Fitting a minibinder to a surface of rings and charges

A surface that mixes aromatic rings with charged side chains poses a chemical problem: a binder must cover the greasy parts without burying charges that lack a partner. This site, on an exosome protein from a Candidatus Bathyarchaeota archaeon, was such a surface. All structures and changes in binding described here were computed, and none was measured.

Target sequence: MPQKLRVKSIKLETFGHETEDEEKVIKALLNIVPDKLRNTINLEVLTVRGYFNNKIKVFKIKVEDTLANEALDYIIKNLSRDDKEFIRNTIDMRFNRGVLYMRFNKQKAYFGNLALVDYSDDIIKTEIVFNPRVKDKEFIIQWVNKMFNTNNKVKVMQ

Starting 64-residue binder: MKLPKKFKTKEALDKEYEKKKKEYEKIKNKGYKNMTQEDYQEMLDYLDILSIYKGYFGEESYLR

This is the structural model for those sequences.
């Protein structure tokens, strides 16, 4: 029997425009992952200059292996019920060659709210890279139905 | 990720931006029911390009 689906890495990326506060953009990006991972996170910054010499920065984070699995658990825990259902209902388009693509509202992420959005260019791009070779659509559908479950749990009284 | 081309004039940039925006909107207007995996990936590529072009315009960004 195959083991649970494992995440190899999670890549996060967002743009910082010259008119934006860089520290706020970085905060939005870091809010996608648990605060406890910050000491192990390598923030990569790439600068691109436009035709009029204006600057655009690309901020990138990558978490791997155990940390990636922790980050995914955090993301799933903090997604709304509606967003979890939306991912389940649209998984076929979001999954390609072992990568699950998610896009988070950058403004809401800055305030600590993880909210999915597809039809916006002001977002945090998230790529969840699975390991091993998860290319079977049937497998990812089963996994998504299990992990993005919005049904009430059996009540546990204390 | 591939960065878009640089342009010699603002008019050339404006024209390319509007062209890419129209291509993005064609895919968006298919809706999730009709959007293939390939459509979705292409739409994401267009959105990345549009974001970079907005930076060249100096347009409004929300994290000020």

Each mutant was compared with the parent sequence, the best design up to that point. Replacements were always in the binder, and the residues they contacted were the target's.

The first mutant combined K8R, K28P and L47M. Loop residue Lys8 had touched the target's Tyr51, Lys28 in the first helix Tyr119, and Leu47 in the second helix Arg103, Ser120 and Asp121. Predicted affinity fell steeply. No reliable complex emerged, possibly because proline disrupted the first helix.

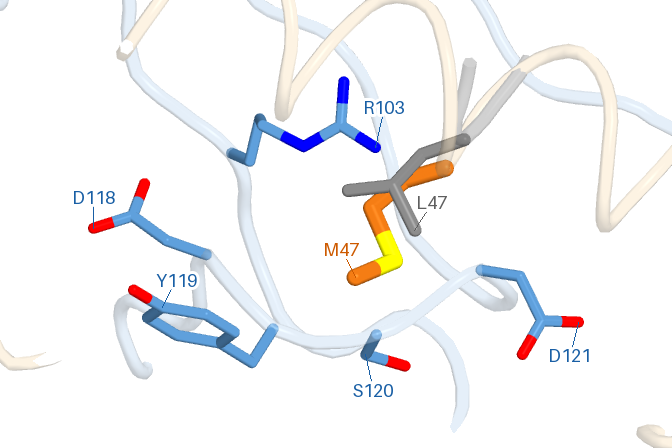
L47M near the target's Arg103 and Tyr119, with the old side chain gray, the new one orange and target residues blue. Throughout, dashed lines are the polar contacts of just the one model drawn; the text goes by what most predictions agree on, which may be fewer bonds.

S51F and Y56W changed the second helix, where Ser51 had hydrogen-bonded to the target's His17 and Asp121, and Tyr56 had rested on Gly50, Asn54 and Ile56. Predicted affinity held steady. Phe51 covered Phe15, His17, Asp121 and Asp122, while Trp56 shifted to Phe52, so gains and losses may have cancelled.

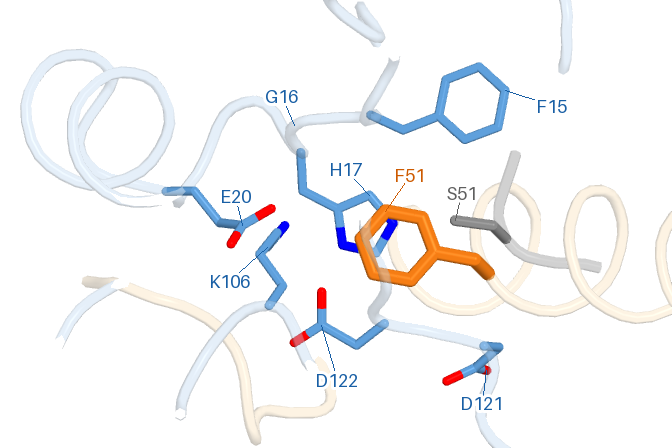
S51F beside the target's Phe15, His17 and Asp121.

Next came K10R, L47D and Y56E, at residues touching the target's Phe52, Arg103 and Gly50, respectively. The calculation strongly disfavored them. Asp47 gained a salt bridge to Arg103 and Glu56 bonded to the target's backbone, but these probably could not repay the loss of hydrophobic packing.

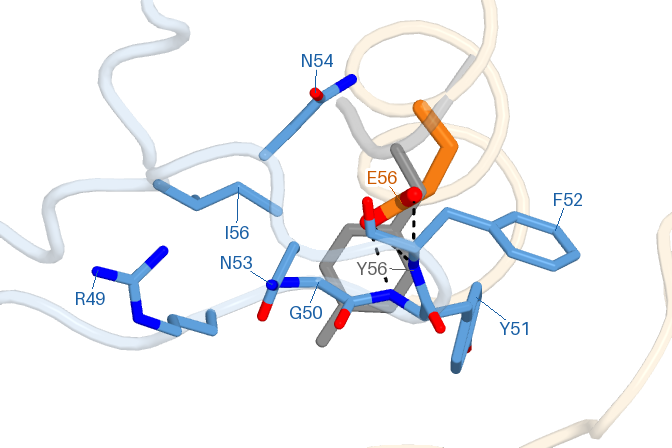
Y56E beside the target's Gly50, Tyr51 and Phe52.

Q41F, at a second-helix residue lying against the target's Tyr101, was paired with Y56W above Gly50 and Ile56. Predicted affinity rose, and both were kept. Phe41 met Asn96 and Tyr101, plausibly a good setting for a ring, while Trp56 stayed over Gly50 and Ile56. Neither was tested alone.

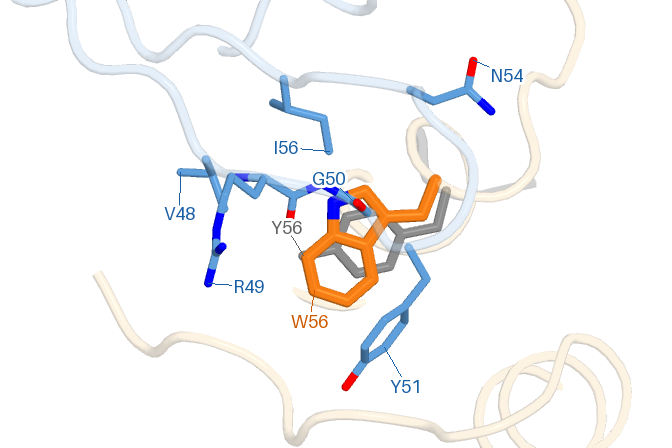
Y56W beside the target's Gly50, Asn54 and Ile56.

In the mutant with L3F, Y24D and I52G, Leu3 had only grazed the target's Val48, and Tyr24 its Tyr119, whereas Ile52 had sat against Phe15 and Ile56. Predicted affinity dropped sharply, leaving no dependable structure. Glycine may have both emptied a hydrophobic contact and loosened the second helix.

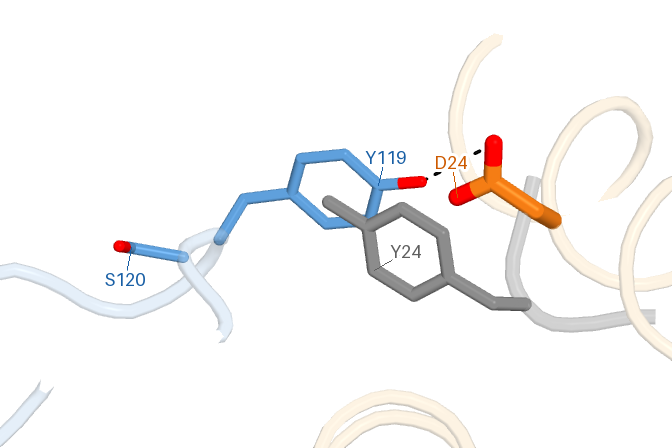
Y24D near the target's Tyr119 and Ser120.

L44N, S51F and S61G altered a leucine against the target's Arg103, the serine bonded to His17 and Asp121, and a tail serine bonded to Thr19. The calculation favored this set, which entered the parent sequence. Asn44 stayed by Arg103, perhaps a better neighbor for a polar group. Phe51 again spread over Phe15 and His17, and the binder's Gly55 and Glu59 gained backbone hydrogen bonds to His17.

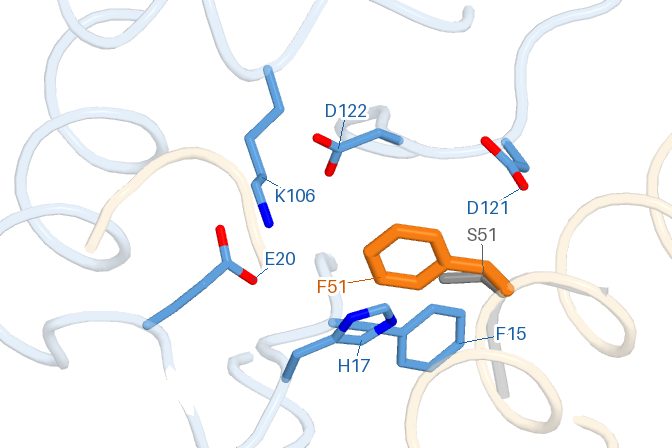
S51F among the target's Phe15, His17 and Asp122.

T9H and E60D, at loop residues skimming the target's Tyr51 and Thr19, accompanied K28E, where lysine had leaned on Tyr119. A large fall in predicted affinity followed. His9 and Asp60 drew closer to their neighbors, but Glu28 lost Tyr119, possibly repelled by the acidic loop around it, and the new His17 bonds vanished.

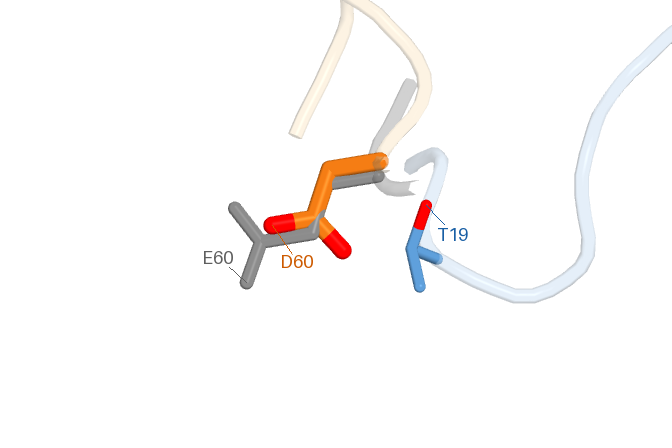
E60D beside the target's Thr19.

Another mutant carried Q37G, K54Q and Y62M. Gln37 had hydrogen-bonded to the target's backbone at Asp92 and Phe95, Lys54 had formed a salt bridge with Asp121, and Tyr62 had touched Gln107. It was heavily disfavored by the calculation. No trustworthy pose remained, perhaps because polar anchors went from both ends of the second helix.

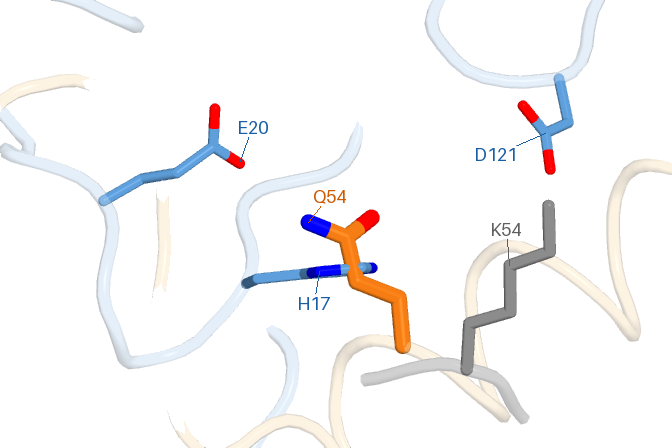
K54Q, laid onto the earlier design's pose, near the target's His17, Glu20 and Asp121.

K10E, L47I and Y62W changed contacts with the target's Phe52, its Tyr119 to Asp121 loop, and Gln107, respectively. Predicted affinity was essentially unchanged. Glu10 still touched Phe52, Ile47 kept Tyr119 and Asp121, and Trp62 bonded to Gln107 and reached Phe111. Similar shapes at 47 and 62 apparently sufficed.

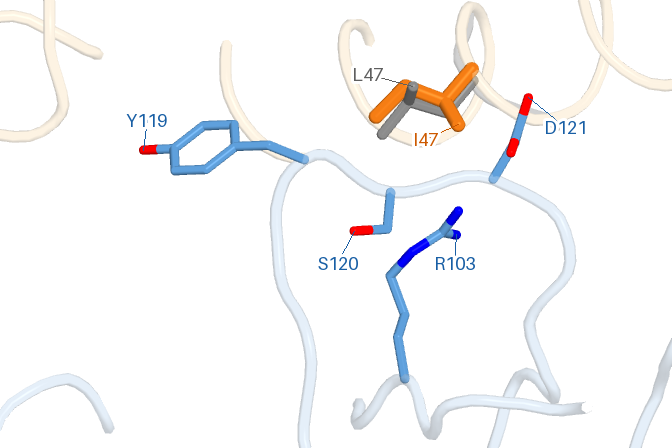
L47I beside the target's Tyr119 and Asp121.

Y32I, L47Y and E59G came together. Loop residue Tyr32 had touched the target's Phe86 and bonded to Asp118, Leu47 had lain along Tyr119, and Glu59's backbone had bonded to His17. Predicted affinity fell. Tyr47 kept leucine's neighbors and Ile32 added Met93, but the bonds to Asp118 and His17 were lost, a possible cost.

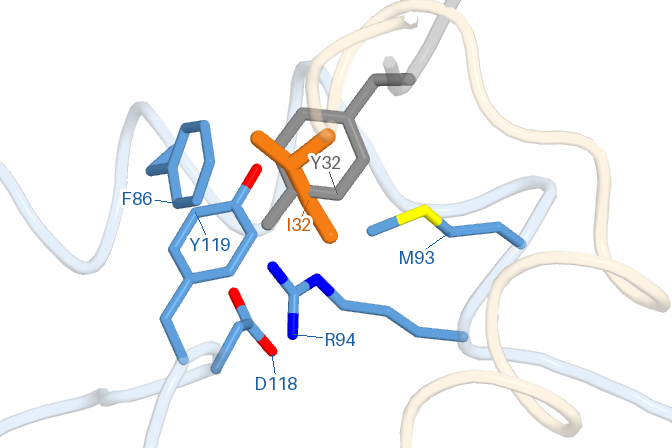
Y32I among the target's Phe86, Met93 and Asp118.

Y40W and D48W replaced second-helix residues that had hydrogen-bonded to the target's Arg94 and Asp118 and formed salt bridges with Arg103 and Lys125, respectively. The calculation disfavored the pair. Trp40 reached Tyr101 and Trp48 reached Glu13 and Ile123, but the basic pair was left without its acid, a likely penalty.

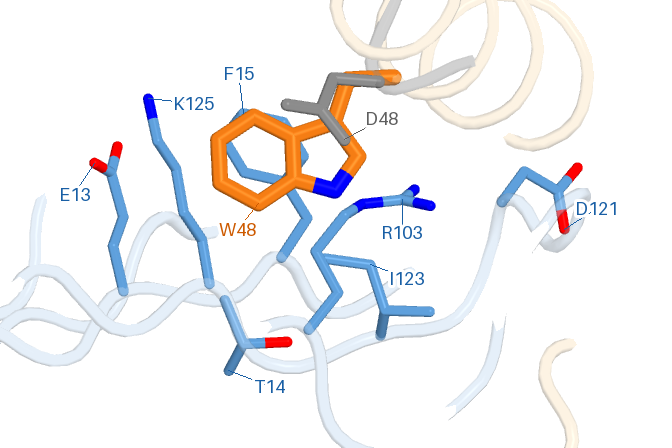
D48W near the target's Phe15, Arg103 and Lys125.

N44L restored leucine beside the target's Arg103, while L47Y again changed the residue along Tyr119. Predicted affinity declined. Both kept their partners, so the contacts offered little explanation, although the binder's Lys28 lost Tyr119, as in the earlier Tyr47 mutant.

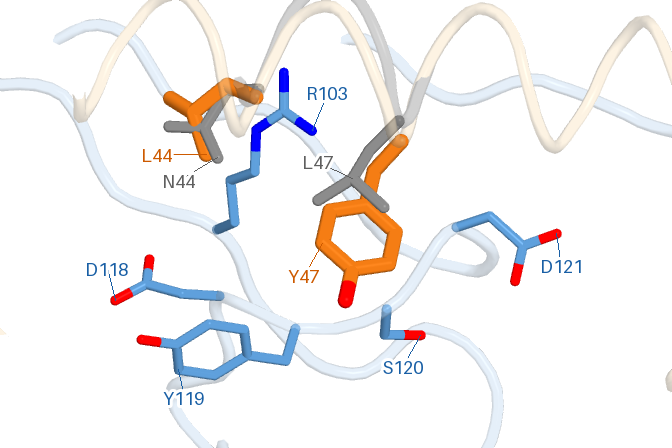
L47Y and N44L near the target's Arg103 and Tyr119.

L47Q, at that same loop, joined G61E and R64A, tail positions whose backbones had bonded to the target's Thr19 and Lys24. Predicted affinity fell a long way. Gln47 gained hydrogen bonds to Arg103 and Asp118, Glu61 switched to Gln107, and Ala64 held Lys24. As with Asp47, polar bonds seemed a poor exchange for leucine.

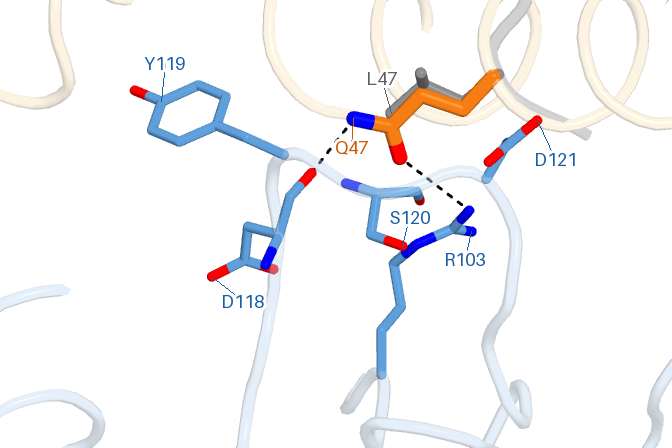
L47Q beside the target's Arg103 and Asp118.

M1Q, T9N and Y40W altered residues touching the target's Phe15, brushing Tyr51, and bonding to Arg94 and Asp118, respectively. The calculation showed no clear preference. Gln1 and Asn9 made only faint contact, and Trp40 lay against Met93, Arg94 and Tyr101. Its apparent tolerance here pointed to D48W as the earlier liability.

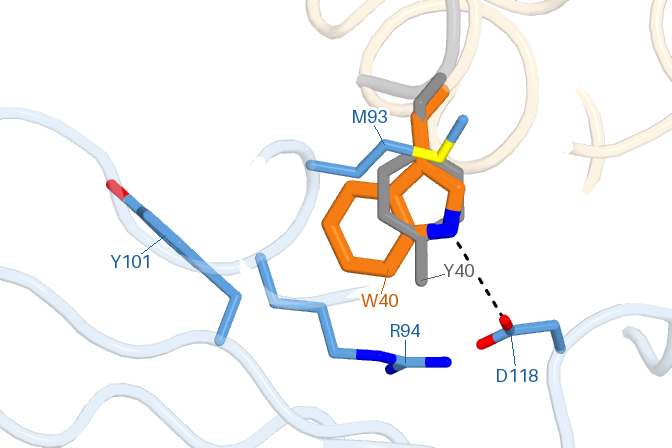
Y40W beside the target's Met93, Arg94 and Tyr101.

M35L, G61H and Y62G changed loop residues that had met the target's Met93, Thr19 and Gln107, respectively. This mutant was disfavored by the calculation. Leu35 kept Met93, His61 moved to His17, and Gly62 scarcely reached the target, suggesting a less securely seated tail.

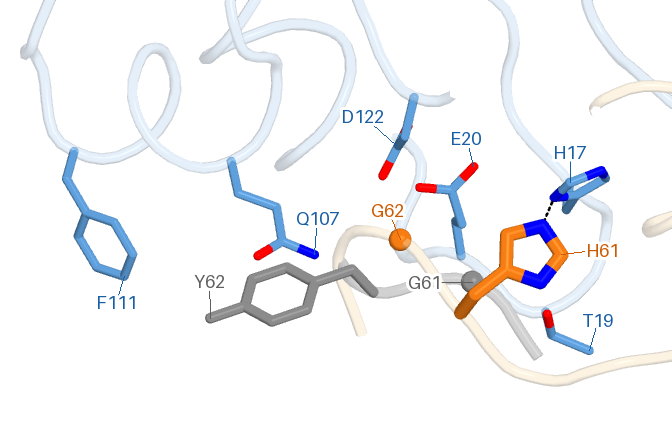
Y62G and G61H near the target's His17, Thr19 and Gln107.

Y40F removed the hydroxyl bonded to the target's Arg94 and Asp118. With it came I49L, at a helix position without lasting target contact, and E60P, at a tail residue grazing His17 and Thr19. Predicted affinity rose, and all three were kept. Phe40 nestled against Met93, Arg94 and Asp118, suggesting that the ring mattered more than the hydroxyl. Leu49 and Pro60 added no contacts but may have steadied the binder's shape.

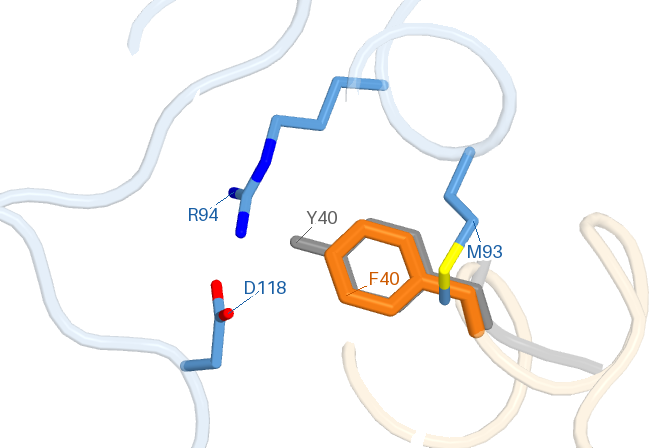
Y40F beside the target's Met93, Arg94 and Asp118.

F40Y, W56Y and G61S restored starting residues where phenylalanine had touched the target's Met93, tryptophan had spanned Arg49 to Tyr51 and Ile56, and glycine had bonded to Thr19. Predicted affinity went down. Tyr40 regained its hydrogen bonds and Ser61 bonded to His17, but Tyr56 touched only Gly50, a plausible source of the loss.

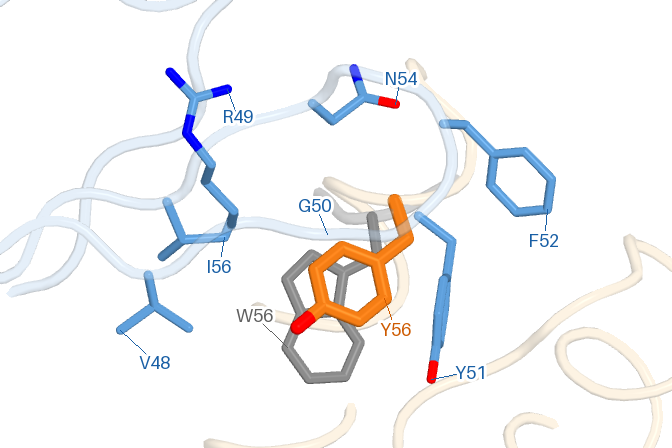
W56Y near the target's Arg49, Gly50 and Ile56.

The best design carried Y40F, Q41F, L44N, I49L, S51F, Y56W, E60P and S61G, and the calculation strongly favored it over the start.

Final binder: MKLPKKFKTKEALDKEYEKKKKEYEKIKNKGYKNMTQEDFFEMNDYLDLLFIYKGWFGEPGYLR

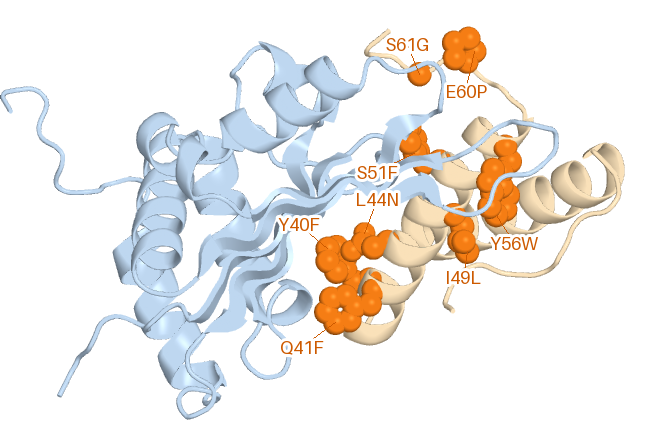
The final complex, with the target pale blue, the binder pale orange and side chains that differ from the start as orange spheres.

The predictions favored a second helix presenting aromatic rings: Phe40 against the target's Met93 and Arg94, Phe41 against Tyr101, Phe51 over Phe15 and His17, and Trp56 across the Gly50 loop. Between them, they favored leucine or isoleucine at 47, Ile52 against the target's Phe15, and Asn44 beside its Arg103. The best design also retained polar anchors, with binder Asp48 facing Arg103 and Lys125, Lys54 facing Asp121, Tyr32 bonding to Asp118, and Gln37 bonding to the target's backbone. In the tail, they favored glycine at 61 and a ring at 62.

Because replacements came in groups, these preferences remain inferences. The calculations argued against polar residues or tyrosine at 47, an acid at 56, giving up Lys28 or the salt bridges, and glycine in place of a contacting side chain at 37, 52 or 62.